Q: The target is an ACT domain-containing protein from unclassified Euryarchaeota: MKQFNVFVEDKVGELARVTEALAQSAINIRGLATDKLGEKPAVKIITDDENSTRKALTRAGLAFEESEILLIDLIDRPGEIAKVAKRVAGADVNISSVFLIGKKDTPVAMAIVADDPKKAKKLLG

The starting design is an 80-residue minibinder: DKSRRSELIPLRISRRRFRRMVREFLEGIKEAEPDAEIELVRKEKDGNVELYVYRVRFPNGNIMIATFALTPRDDDDDSQ

How does it sit?

A: All structures and binding outcomes here are computed predictions, not measurements. The binder's third strand pairs with the target's sheet at V98. Its helix lays M21, F25 and I29 on a hydrophobic patch that includes target I81, A85, A89 and L100, while its N-terminal loop follows target G102 to K104.

Q: What does T67V do in the third strand?

A: It is predicted to be advantageous and becomes the reference. Valine keeps threonine's packing against target A33 and F99 and its backbone hydrogen bond to target V98, adding another to target L100. A methyl probably suits these nonpolar neighbors better than a hydroxyl.

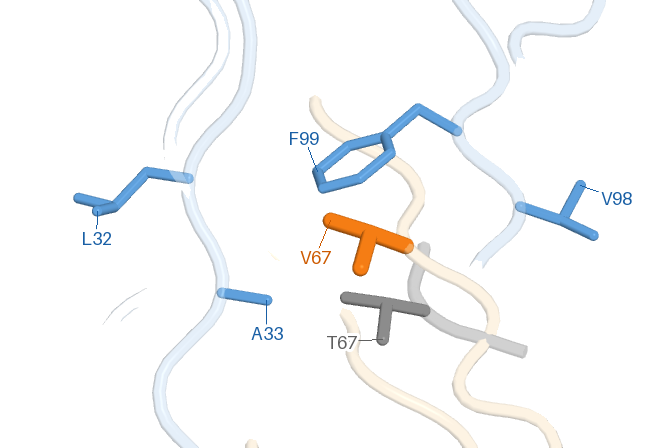
T67V, with the old side chain gray, the new one orange, and target L32, A33, V98 and F99 blue. The close-ups each come from a single predicted structure, whose polar contacts are dashed; the description keeps to bonds found in a majority of the models.

Q: And R4Y/L11K/R17I, spanning the N-terminal loop and helix?

A: This mutant is predicted to be severely damaging. L11's packing against target L100, I101 and V108 disappears, as does R17's salt bridge to target D76. Position 4 has no lasting contact either way. Either loss could matter, but their effects cannot be separated here.

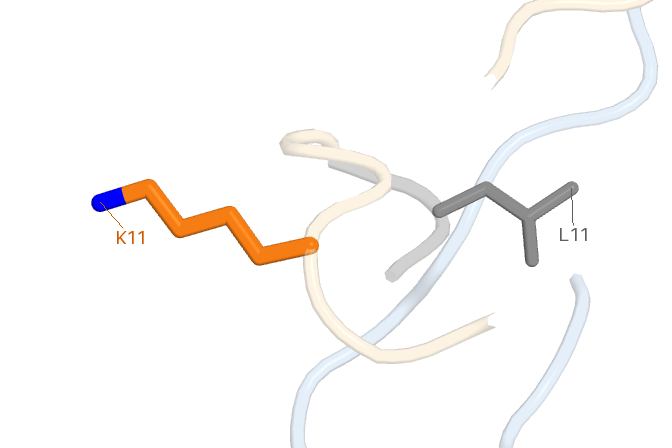
L11K, with the old binder laid onto the new pose and no target residue near enough to draw.

Q: How does R5K/R42L/M64Q fare?

A: The prediction is that it is damaging. Loop position 5 loses its salt bridge to target D49, and first-strand position 42 its hydrogen bond to target T34. In the third strand, Q64 keeps target I95 but loses V98, perhaps because an amide suits that greasy surface poorly.

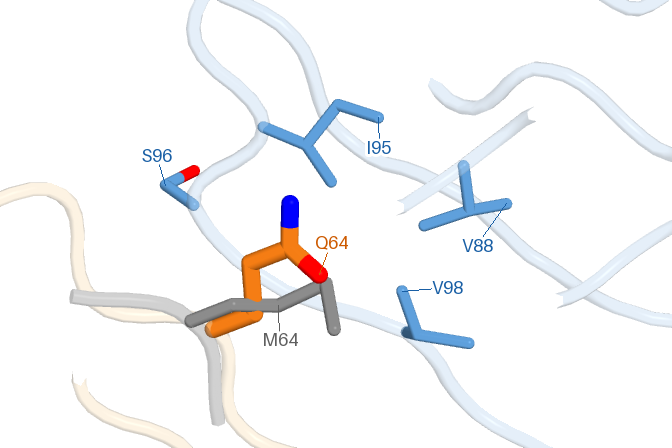
M64Q beside target V88, I95, S96 and V98.

Q: What about E24Q/A32G/F68L, in the helix and third strand?

A: The combination is predicted to be advantageous, and all three join T67V in the reference. Q24 stays against target I81 but loses the hydrogen bond to target G79, G32 only grazes target K86 and A89, and L68 still meets target L100. Binder G28 gains a backbone hydrogen bond with target K86. The helix may settle closer, though no single mutation can take the credit.

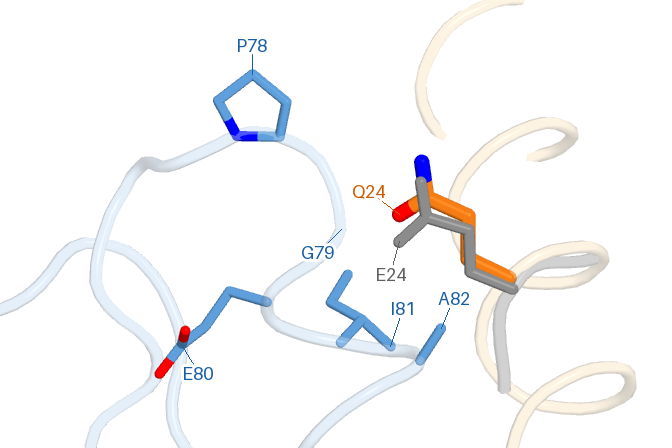
E24Q beside target P78 through A82.

Q: Does I9Q in the loop change anything?

A: It is predicted to be tolerated, without gain, so the reference stands. Packing moves from target G102 and K103 to K104, while the backbone hydrogen bond with target G102 persists.

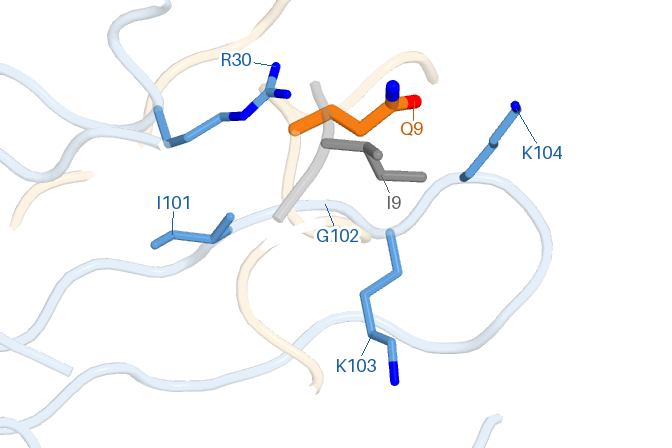
I9Q with target R30 and I101 through K104.

Q: And nearby E7D?

A: That comes out neutral in the prediction and is not kept. The shorter acid adds packing against target K103 and K104 and retains the backbone bond to the latter, which may matter more than side-chain length.

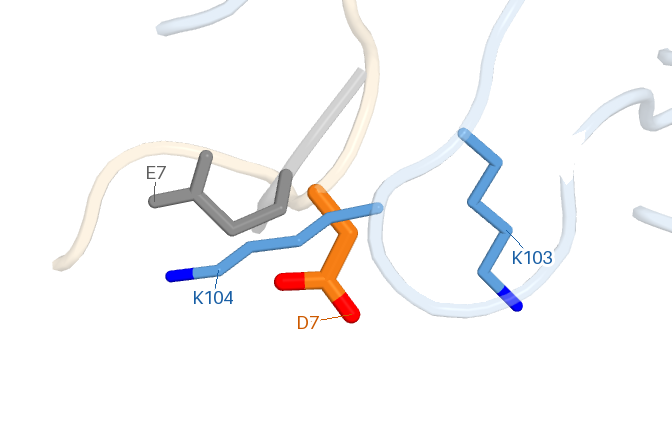
E7D beside target K103 and K104.

Q: What happens with I29V/E33L/L68Y?

A: It is predicted to be strongly damaging. The smaller V29 keeps target A85 but loses A89, which binder L33, just past the helix, now contacts. Y68 still meets target L100, yet the third strand loses hydrogen bonds to target I95 and S96. Disturbed strand pairing is a plausible cause, with the responsible mutation unclear.

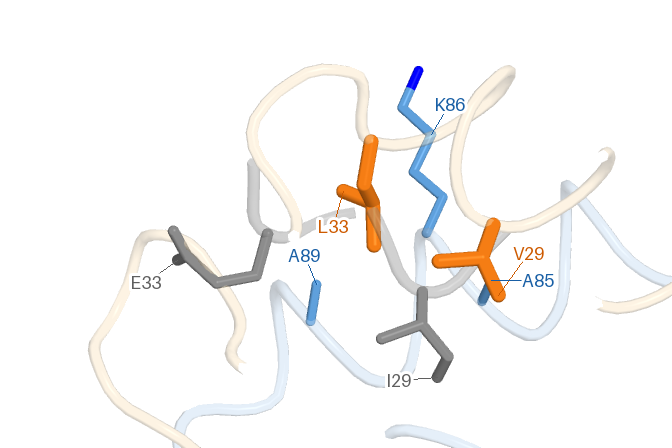
I29V/E33L near target A85, K86 and A89.

Q: What of G32D, at the helix's end?

A: The mutation is predicted to be very damaging. Aspartate presses against target K86 and A89, which glycine only brushed, while binder G28, N60 and N62 lose their hydrogen bonds to the target. Despite the nearby positive lysine, the added bulk seems to unseat the helix.

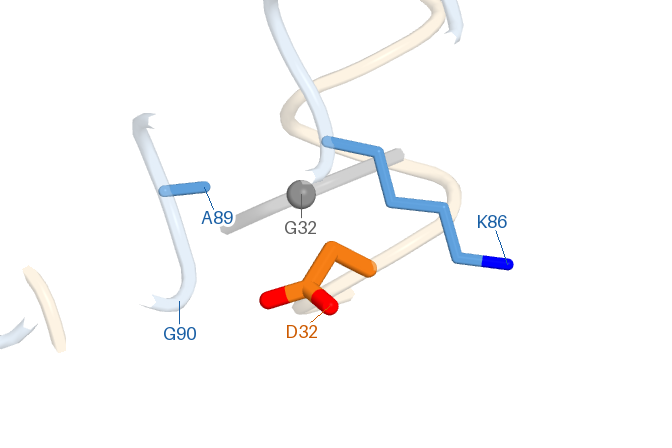
G32D beside target K86, A89 and G90.

Q: How about R55K in the second strand?

A: It is predicted to be tolerated, leaving the reference unchanged. Neither side chain holds a consistent target contact in this comparison, and the charge is conserved.

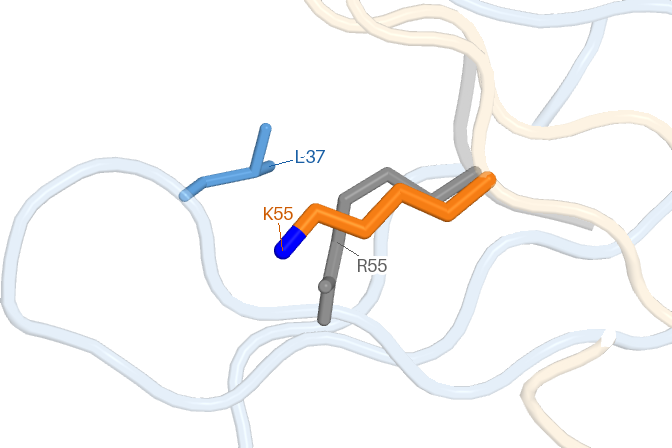
R55K near target L37.

Q: What does G28D do within the helix?

A: It is predicted to be severely damaging. Glycine's backbone bonds to target K86, whereas the mutant has no reliably modelled placement, so its contacts cannot explain the result. Lack of room is one possibility.

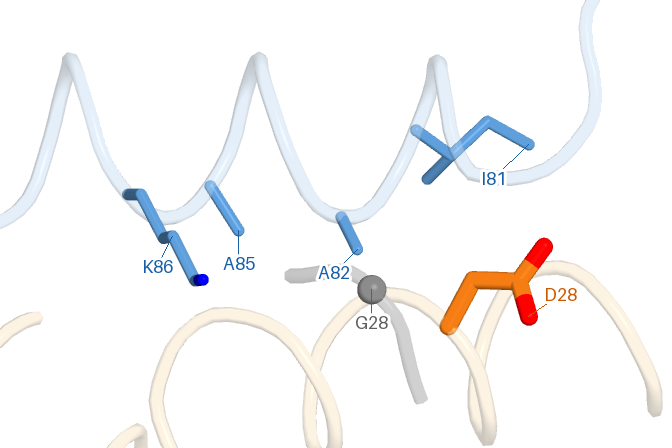
G28D with target I81, A82, A85 and K86.

Q: And G28W?

A: Tryptophan is also predicted to be highly damaging, again without a trustworthy pose. That an acid and a large aromatic both fare badly suggests a problem of space more than charge.

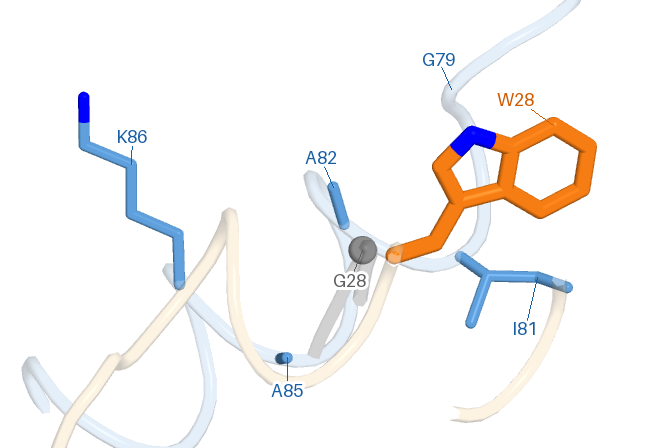
G28W with target G79, I81, A82, A85 and K86.

Q: Back in the loop, what about I9K?

A: Lysine is predicted to be tolerated, but is not adopted. It keeps isoleucine's contacts with target G102 and K103 and adds K104. Three different side chains now preserve the backbone bond to target G102, which looks like this position's main job.

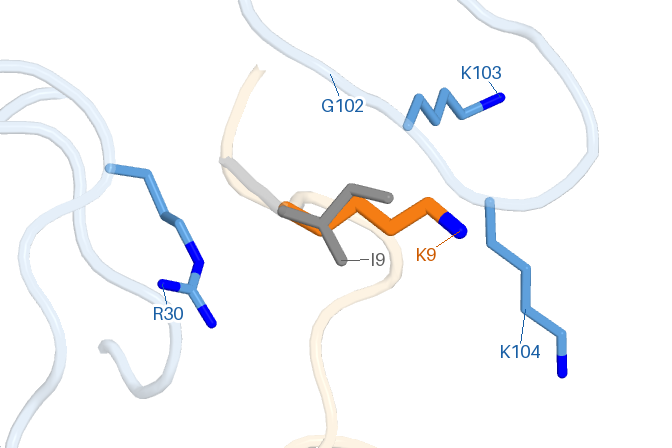
I9K beside target R30, G102, K103 and K104.

Q: How does G28Y compare with the reference?

A: It is predicted to be strongly damaging. Tyrosine lies against target I81 and A82, but the backbone bond to target K86 goes, along with packing by binder Q24, I29 and E31. The ring probably props the helix away.

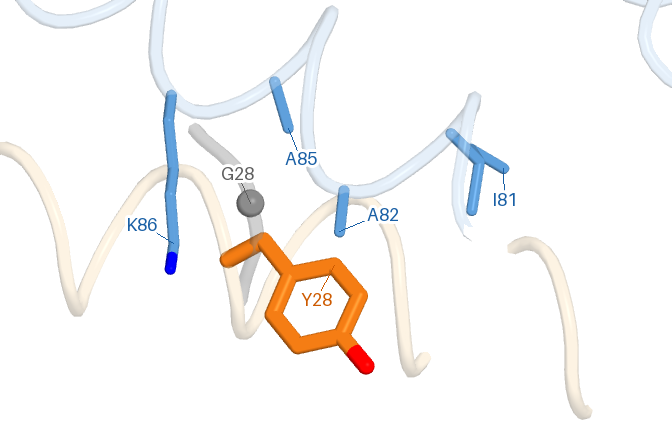
G28Y with target I81, A82, A85 and K86.

Q: What about R17H/L51V/L68M?

A: Together they are predicted to be tolerated, and the reference stays. H17 only brushes target D76, where arginine formed a salt bridge. Second-strand position 51 remains at the fringe of target L32, and methionine takes over leucine's packing against target L100.

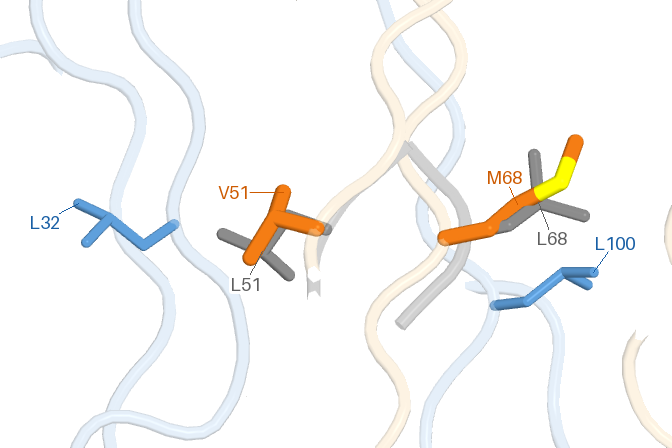
L51V/L68M with target L32 and L100.

Q: And F25L/E31D/A66L, across the helix and third strand?

A: The predicted effect is neutral, so none is carried forward. Position 25 trades target A85, V98 and M110 for I81 and L100, and binder D31 stays against target K86. The larger L66 now rests on target V98, possibly compensating for the lost ring.

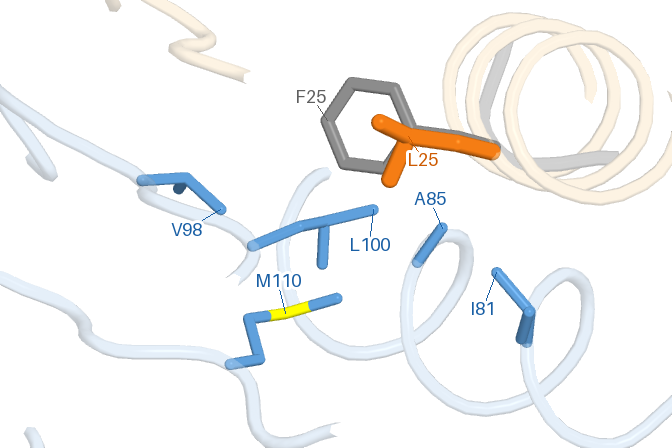
F25L among target I81, A85, V98, L100 and M110.

Q: What does G28V give?

A: Valine is predicted to be very damaging. It contacts target A82, A85 and K86, but glycine's backbone bond is lost, the binder shifts, and its N60 and N62 lose contacts with target N94. Even a modest branched side chain appears too large.

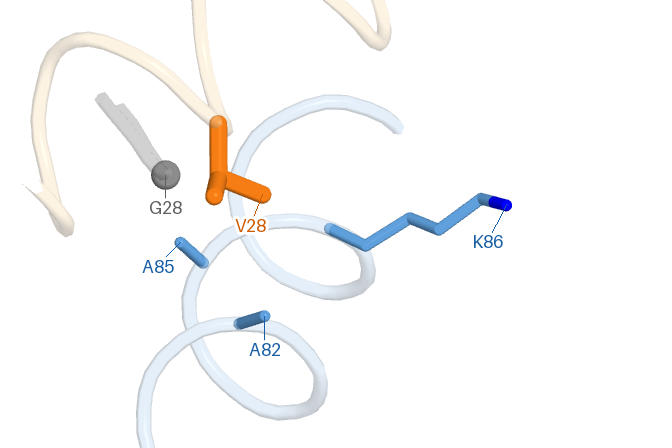
G28V beside target A82, A85 and K86.

Q: How about D46E in the first strand?

A: This mutation is predicted to be advantageous and enters the reference. Aspartate scarcely reaches target L32, whereas glutamate lies against target T19 and L32, and binder V53 gains contact with target A33. With charge unchanged, the extra reach is the likely benefit.

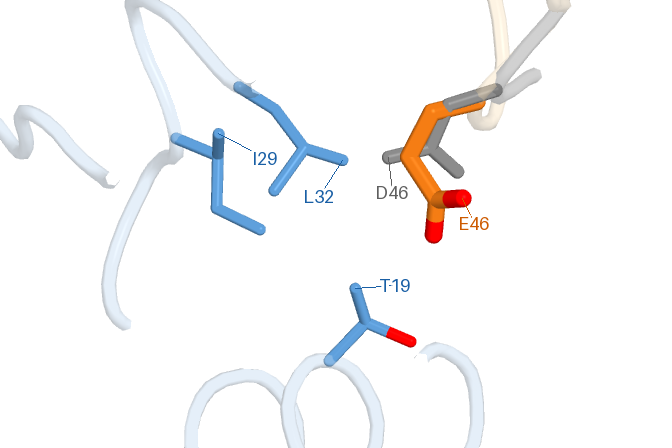
D46E with target T19, I29 and L32.

Q: And V53M in the second strand?

A: It is predicted to be tolerated without improving on the reference, so valine stays. Both side chains meet target A33. Elsewhere, gains and losses may cancel: binder L11 picks up target L100, for example, while binder E46 loses target T19.

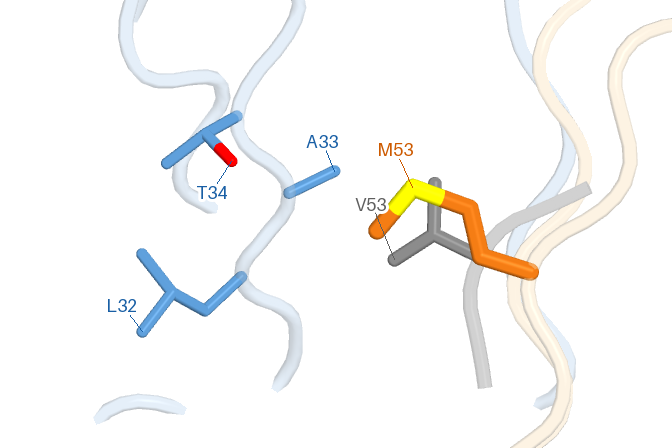
V53M beside target L32, A33 and T34.

Q: What does R17M do in the helix?

A: Methionine is predicted to be severely damaging. The salt bridge to target D76 vanishes with no replacement, and helix packing rearranges, with binder M21 and Q24 leaving target I81. Since histidine is tolerated in a combined mutant, the need may be for a polar partner more than a full salt bridge.

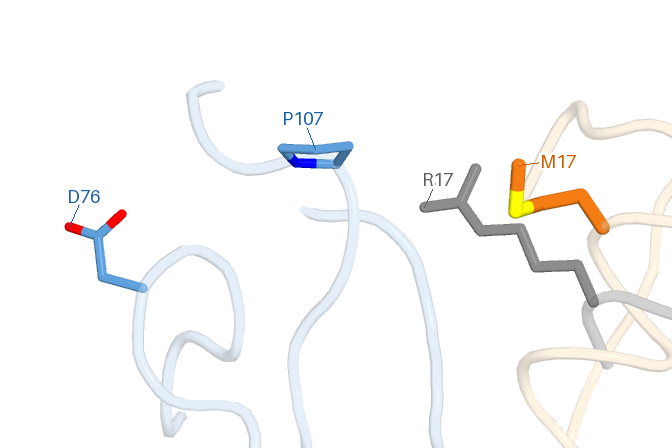
R17M near target D76 and P107.

Q: Which design comes out best overall?

A: The one carrying E24Q/A32G/D46E/T67V/F68L, a set predicted to be strongly advantageous over the start, with a confidently modelled interface: DKSRRSELIPLRISRRRFRRMVRQFLEGIKEGEPDAEIELVRKEKEGNVELYVYRVRFPNGNIMIAVLALTPRDDDDDSQ

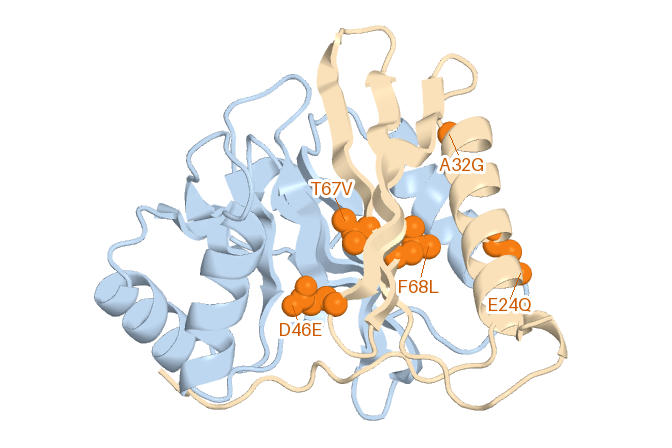
The whole final complex, with the target pale blue, the binder pale orange, and side chains that differ from the start as orange spheres.

Q: What does this target want from a binder?

A: The predictions favor backbone pairing in two places: binder I65 and V67 along target S96 to L100, and binder positions 7 and 9 along target G102 to K104. Those two loop side chains can vary, while position 67 prefers valine to threonine.

They also favor hydrophobic side chains at binder 11, 21, 25, 29, 64 and 68, around the surface formed by target I81, A85, V98 and L100, though support here comes from contacts and combined mutants. At the edges, arginine at 17 suits target D76, and glutamate at 46 reaches target T19 and L32.

Above all, they favor a flat helix face against target A82 to A89, with glycine at binder 28 and a very small residue at 32. The things to avoid are added bulk at 28, aspartate at 32, a nonpolar residue at 17, and new packing that comes at the cost of strand pairing.